The target is a phage protein from Salipaludibacillus.

Target sequence: MAREELLKDVQTLLYELKETPILKNQTIFRLNETIKELRNMELNPNFTGTIQEIHIFADKVITSSHPNDVVHHHSLNIARWIEEVGLLINGGGKVTIDYEQRKGREV

Starting binder sequence: SAFYRSLSPSEQIDVDFFIPYVEEYNRLVREAEAAIRSGRESAEERRQRNARIRNVLRLSNRYKERYLEYVRRAAQ

The two are predicted to dock like this:
């Protein structure tokens, strides 16, 4: 599957987790499978932390006896991951220069 | 470890984020020291490595206060 499609899937699944009061097991299992595939791909190194965090999170939710509590506790992280994955979709393949400079072009 | 097992699943996630960032930071610093000793790193390579170090430090700092609080709590 193309890298961009996998990233869009991750973003959709994270959004479902954020918006659904009681998580569906299928949502978290699909997130875990999708993020594993992304971790095997060559991605912009500025965003490897984002992918790694999502993977760690999904693994923990799957093994938790109280998965809804874990998801709700990390809602701010989920929101941030949705944004960071969006950045990776829109330019992450060649974002090293932009990231290194950290120039606020809106500043 | 007893420290890790004392944490809630959500707190364990914070530690699982933090520790690899610290390990990567330490690895990158060791590589920087070796590159300085060898003298073979280009200016562009140095800038890229320094940016990676700053990034991983920023990521580790995101979780550092929570990690330290958990350590302090466990020491009580």

All structures and outcomes described here are computational predictions, not measurements.

## Step 1: S10Y

Ser10, in the binder's second helix, lies against target His73, and its backbone hydrogen-bonds to His74. With tyrosine here, predicted binding is essentially unchanged. The ring keeps the His73 contact, but the binder shifts and the backbone bond moves to target Arg105. Gains and losses elsewhere appear to cancel, and the starting design remains the running best.

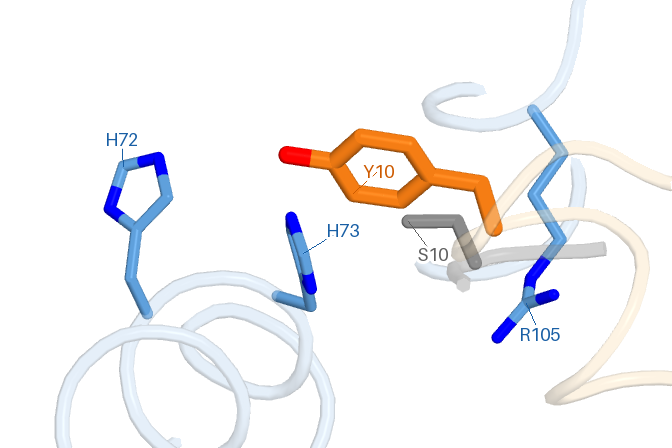
S10Y near target His73 and Arg105, with the old binder laid onto the new pose; old side chains are gray, new ones orange and target residues blue. Throughout, dashed lines are the polar contacts of just the one model drawn; a bond that most other predictions lack is treated as absent in the text.

## Step 2: Y21R

Further along that helix, Tyr21 contacts target Gly49 and Glu53, hydrogen-bonding to the backbone of the first and to the second. Arginine greatly reduces predicted binding, and the binder can no longer be placed reliably. Although its charge complements Glu53, this design seems to depend on the tyrosine's fit.

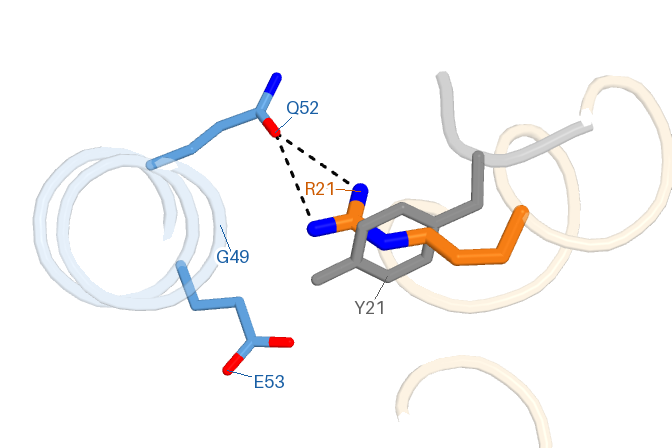
Y21R with target Gly49, Gln52 and Glu53.

## Step 3: Y63L

Tyr63, in the binder's third helix, rests against target Glu53 and hydrogen-bonds to both it and Arg80. Predicted binding is sharply reduced with leucine, leaving no dependable model of the complex. A purely hydrocarbon side chain cannot make either bond, which probably matters beside two charged residues.

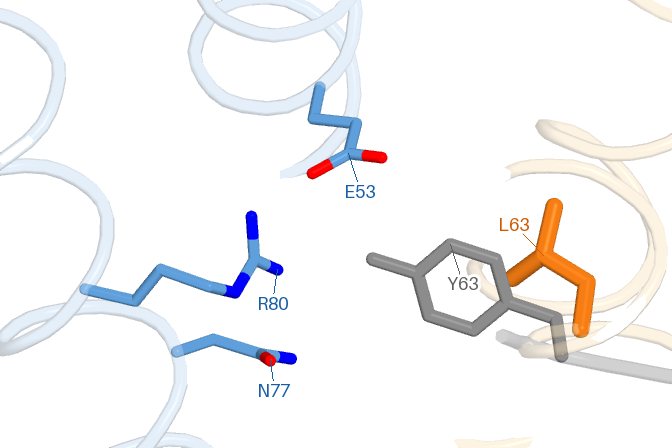
Y63L laid onto the earlier pose, near target Glu53, Asn77 and Arg80.

## Step 4: R58N

Binder Arg58, also in the third helix, donates a hydrogen bond to target Tyr99. Changing it to asparagine reduces predicted binding. The new residue makes no lasting contact, perhaps because it is too short to span the gap. The starting design still stands.

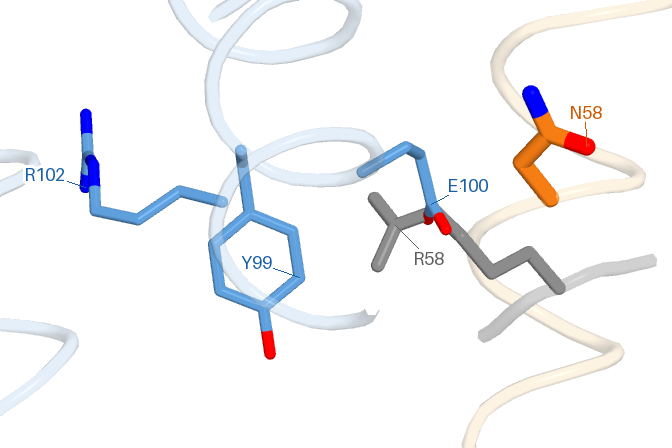
R58N with target Tyr99, Glu100 and Arg102.

## Step 5: P9A and P20L

Two prolines in the binder's second helix are replaced: Pro9, which leans on target Lys60, and Pro20, which only grazes Gln52. Predicted binding is improved, and the pair enters the running best.

Ala9 brushes target Lys60, Ser64 and Val70, while Leu20 settles against Gln52. The binder shifts, gaining a salt bridge from its Asp16 to target Lys60 and losing one from its Arg62 to Glu53. Leucine offers more packing surface, and removing a mid-helix proline restores a backbone hydrogen-bond donor. Either effect could help, but neither substitution is tested alone.

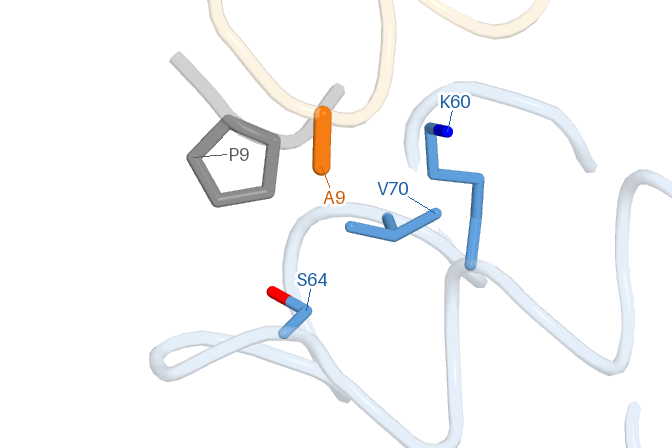
P9A with target Lys60, Ser64 and Val70.

## Step 6: Y4H, I13Y and F17R

Binder Tyr4 hydrogen-bonds to target Lys60. Ile13 nestles among target Phe57, Lys60 and His74, and Phe17 among Glu53, Ile56 and Trp81. Replacing all three greatly reduces predicted binding, and no credible arrangement emerges. Added bulk at 13 and a charge at 17 may both suit this largely hydrophobic patch poorly, though their effects cannot be separated from that of Y4H.

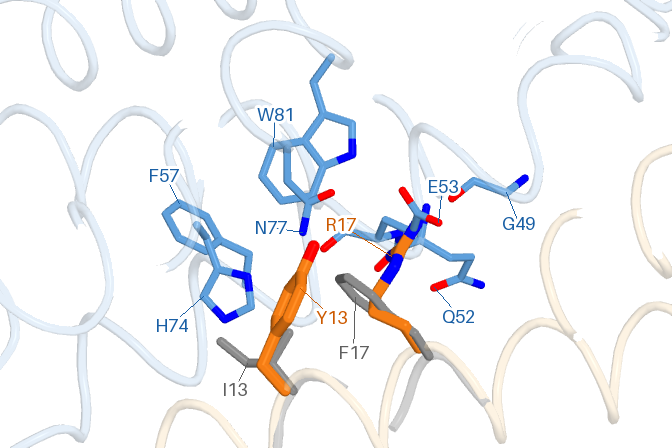
I13Y and F17R laid onto the earlier pose, near target Glu53, Phe57, His74 and Trp81.

## Step 7: Y21M, R52E and L59V

Binder Tyr21 contacts target Gly49 and Glu53, Arg52 lies against target Pro45, and Leu59 has no regular partner. Together these substitutions reduce predicted binding severely, leaving the binder's position uncertain. Methionine cannot reproduce the tyrosine's hydrogen bond to Glu53, but the charge reversal at 52 or the weaker helix former at 59 could also contribute.

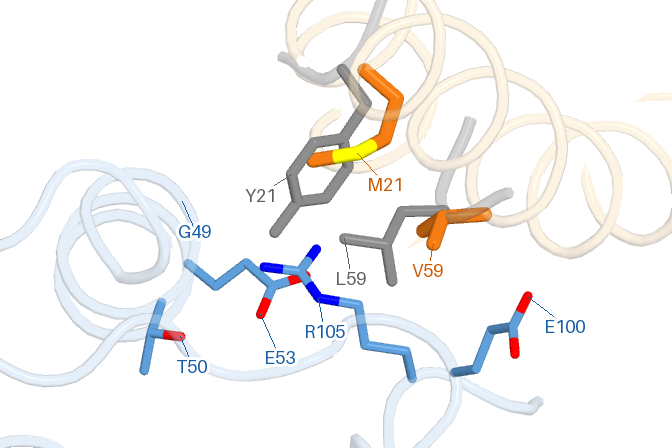
Y21M and L59V with target Gly49, Glu53 and Glu100.

## Step 8: R52L and R62D

Binder Arg52 touches target Pro45, while Arg62 sits near the similarly charged target Arg80. Predicted binding stays about level, and the pair is not kept. Leu52 skims target Pro45 and Asn46, Asp62 has no steady contact, and binder Asn55 now meets Tyr99. Either both arginines are dispensable, or relief of repulsion offsets weaker packing.

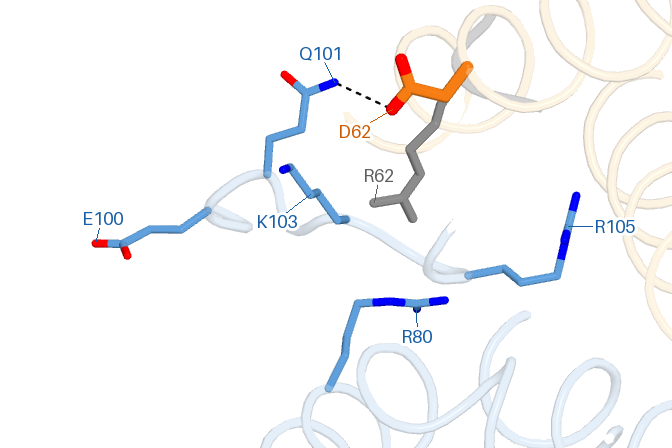
R62D with target Arg80, Lys103 and Arg105.

## Step 9: F17M, R62Q and Y63F

Binder Phe17 covers target Glu53, Ile56 and Trp81, while Arg62 lies near target Arg80 and Tyr63 hydrogen-bonds to it. This combination reduces predicted binding. Met17 keeps Glu53 and Trp81 but loses Ile56, which binder Ile13 picks up. Neither Gln62 nor Phe63 engages the target consistently. The missing ring at 17 and the missing hydroxyl at 63 are both plausible causes.

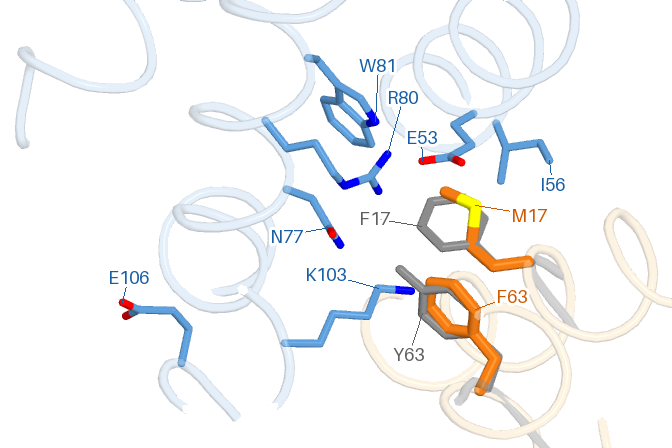
F17M and Y63F with target Glu53, Ile56, Arg80 and Trp81.

## Step 10: I13M and R58P

Binder Ile13 contacts target Phe57, Lys60 and His74, and in the running best Arg58 forms salt bridges with target Asp98 and Glu100. Predicted binding is greatly reduced. Met13 retains all three neighbours, whereas Pro58 touches Tyr99 and forms no salt bridges. Binder Ser10 also loses its backbone bond to His74. A proline distorting the third helix is a likely cause, although methionine may share the responsibility.

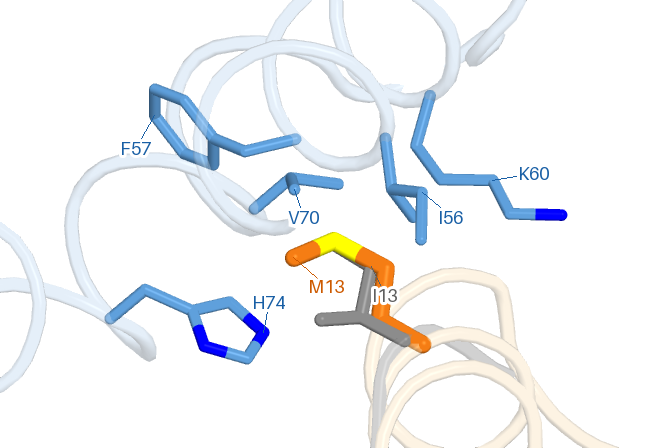
I13M with target Phe57, Lys60 and His74.

## Step 11: I13H, D16Y and F17I

Binder Ile13 and Phe17 cover the patch around target Phe57 and Trp81. Between them, Asp16 touches target Ile56 and pairs with Lys60. The three substitutions cause a large reduction in predicted binding, with no trustworthy placement of the binder. Changing shape and polarity at three close positions probably spoils the fit of the helix face.

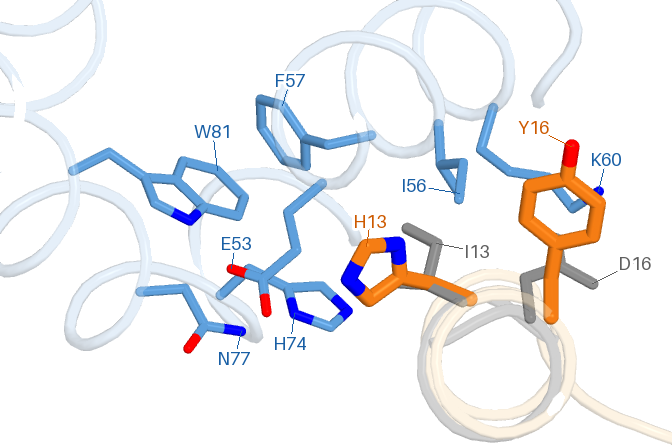
D16Y and I13H laid onto the earlier pose, near target Ile56, Phe57, Lys60 and His74.

## Step 12: S10F

Binder Ser10 still touches target His73 and bonds through its backbone to His74. With phenylalanine, predicted binding is reduced. The His73 contact survives but the backbone bond does not, perhaps because the ring nudges the helix aside. Bulk alone is an incomplete explanation, since tyrosine was tolerated in the starting design.

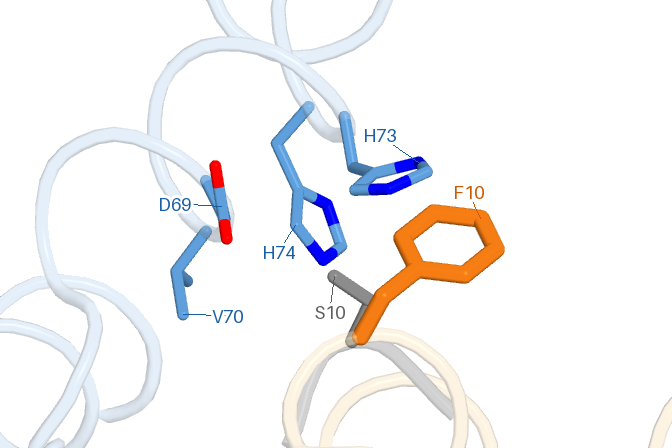
S10F with target Val70, His73 and His74.

## Step 13: L20K, A51R and L59F

Binder Leu20 rests against target Gln52, while Ala51 and Leu59 make no consistent contact. Replacing them reduces predicted binding by a wide margin. Lys20 reaches target Gln52 and Glu53, Arg51 meets Thr96, and Phe59 grazes Arg80, but binder Tyr21 loses Gly49. These contacts do not readily explain so large a drop.

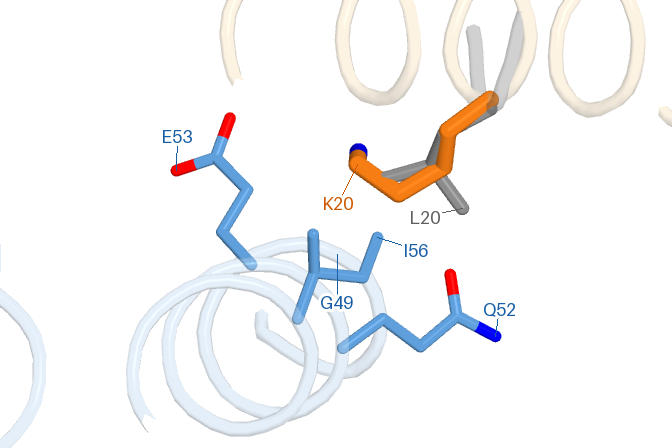
L20K with target Gln52, Glu53 and Ile56.

## Step 14: R58I and Y63R

Binder Arg58 pairs with target Asp98 and Glu100, and Tyr63 hydrogen-bonds to target Arg80. Predicted binding is about the same, so the running best is retained. Ile58 loses contact, while Arg63 forms a salt bridge with target Glu53 and touches Val107, though it lies near the positive Arg80. The new bridge may compensate for those lost. Unlike leucine or phenylalanine, arginine preserves a polar link at 63.

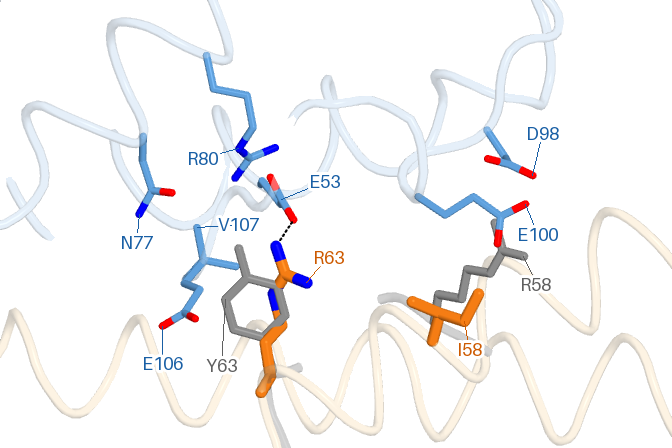
Y63R and R58I with target Glu53, Arg80, Asp98 and Glu100.

## Step 15: R52I

Binder Arg52 lies against Pro45 in a target loop. Isoleucine reduces predicted binding, even though it still touches Pro45. The contacts offer no clear reason. Its branched side chain may suit the helix less well than arginine or the leucine of step 8, which came with a second substitution.

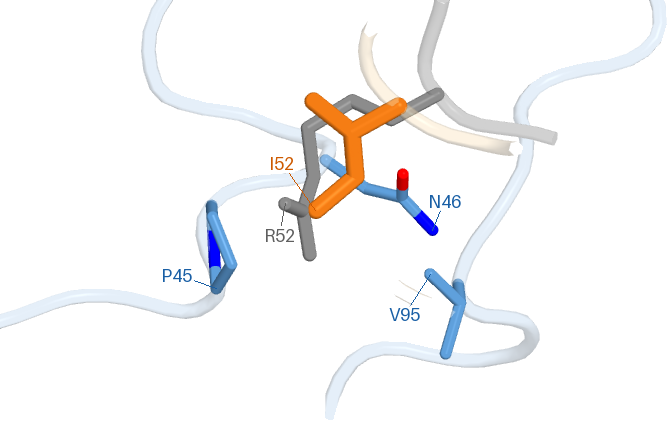
R52I with target Pro45, Asn46 and Val95.

## Step 16: Y21R

The substitution of step 2 is now made in a binder carrying Ala9 and Leu20, where Tyr21 contacts target Gly49 and hydrogen-bonds to Glu53. Predicted binding is greatly improved, and Arg21 joins the running best.

Arginine keeps both neighbours and forms a salt bridge with Glu53, despite the nearby positive charge of target Arg80. Binder Leu20, Asn55 and Leu59 gain contacts with target Glu53, Tyr99 and Arg80, respectively, while binder Asp16 loses its bridge to Lys60. Only the two proline replacements distinguish this design from that of step 2. Plausibly, the altered helix now positions arginine where its charge is useful.

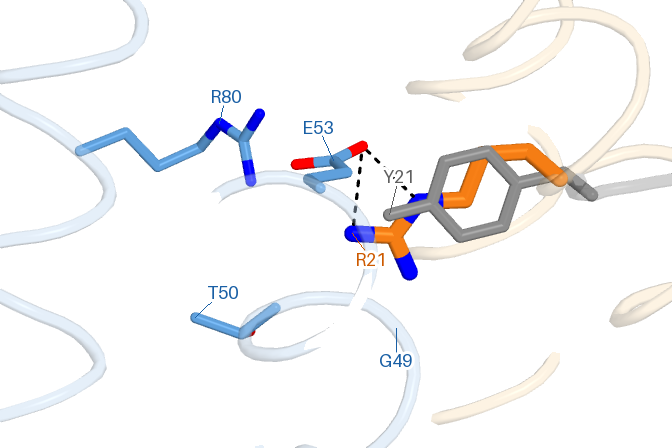
Y21R with target Gly49, Glu53 and Arg80.

## Step 17: S10Y, I13V and D14Y

Binder Ser10 contacts target His73 and His74, Ile13 touches Phe57, Lys60 and His74, and Asp14 hydrogen-bonds to His73. The combination improves predicted binding and is carried forward.

Tyr10 lies against target Val70 and His73 and keeps the backbone bond to His74. Tyr14 bonds to the His73 backbone and leans on His74. The smaller Val13 gives up Phe57, while binder Phe17 gains His74 and Ala9 sits more firmly against Lys60. The tyrosines probably cover the histidines more fully, with valine perhaps making room, but no substitution can be credited individually.

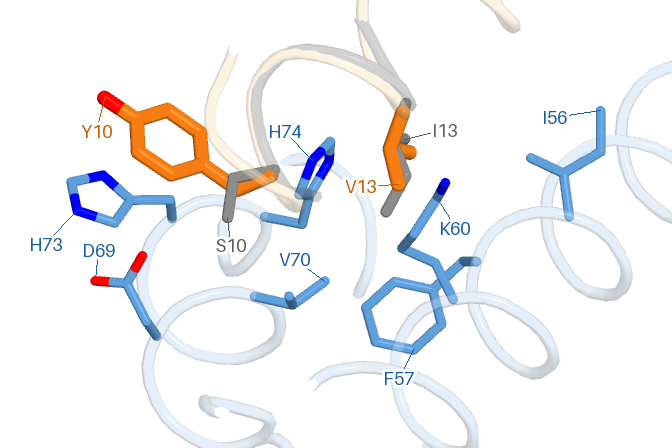
S10Y and I13V with target Lys60, Val70, His73 and His74.

## Step 18: Y63E

In the running best, binder Tyr63 touches target Glu53 and hydrogen-bonds to both it and Arg80. Glutamate reduces predicted binding drastically. Its negative charge sits close to Glu53, and binder Phe17, Leu20 and Arg21 each lose a contact. Repulsion, added to the lost hydrogen bonds, probably unsettles the neighbouring interface.

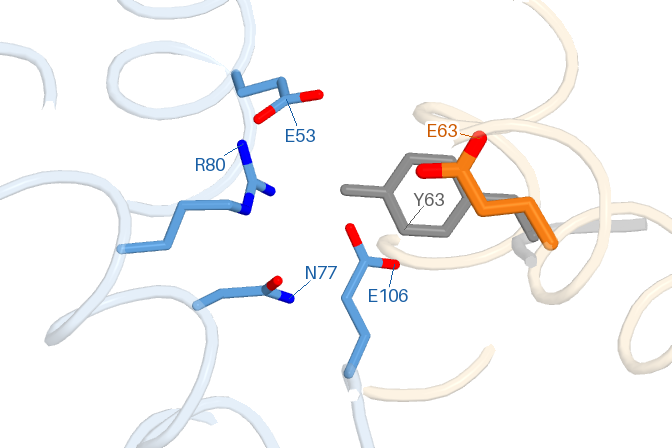
Y63E with target Glu53, Asn77 and Arg80.

## Step 19: N55E and R62D

Binder Asn55 touches target Val95, and Arg62 touches Val107. With both made acidic, predicted binding is effectively unchanged, and neither substitution is kept. The binder shifts, Glu55 lies near the negative target Glu84, Asp62 has no stable partner, and binder Arg58 approaches target Arg80. This stretch of the third helix appears fairly tolerant.

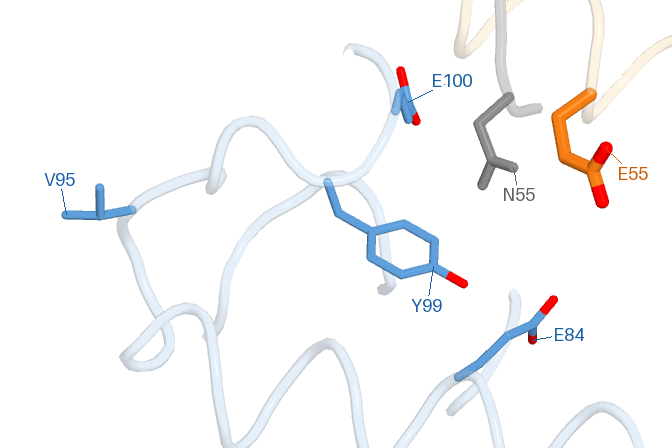
N55E with target Glu84, Val95 and Tyr99.

## What the predictions favor

The best design overall comes from step 17 and carries P9A, S10Y, I13V, D14Y, P20L and Y21R. Its interface is confidently modelled, and its predicted binding is greatly improved over the start.

Final binder sequence: SAFYRSLSAYEQVYVDFFILRVEEYNRLVREAEAAIRSGRESAEERRQRNARIRNVLRLSNRYKERYLEYVRRAAQ

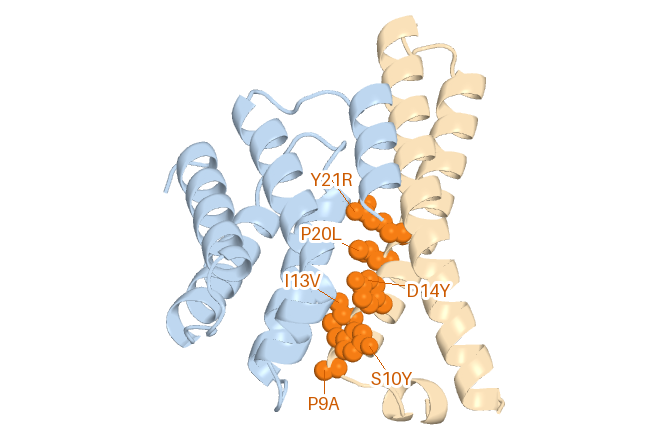
The final complex, with the target in pale blue, the binder in pale orange and side chains that differ from the start as orange spheres.

The predictions favor a binder whose second helix carries most of the interface. Tyrosines at 10 and 14 cover target His73 and His74, a compact hydrophobic residue at 13 meets Lys60, and phenylalanine at 17 lies against Ile56 and Trp81. Alanine at 9 and leucine at 20 are preferred, as a pair, to prolines.

Target Glu53 appears to be the polar centre of the site. It is best served by arginine at binder position 21, provided the prolines have been replaced, and by tyrosine at 63, which also bonds to target Arg80. Arginine is worth retaining at binder positions 52 and 58, although paired substitutions there can be neutral, while 55 and 62 seem more permissive.

The predictions argue against leucine or glutamate at 63, phenylalanine at 10, isoleucine at 52 and asparagine at 58. Proline in the third helix and large or polar replacements at 13 and 17 also look unfavorable, though the evidence comes only from combined substitutions.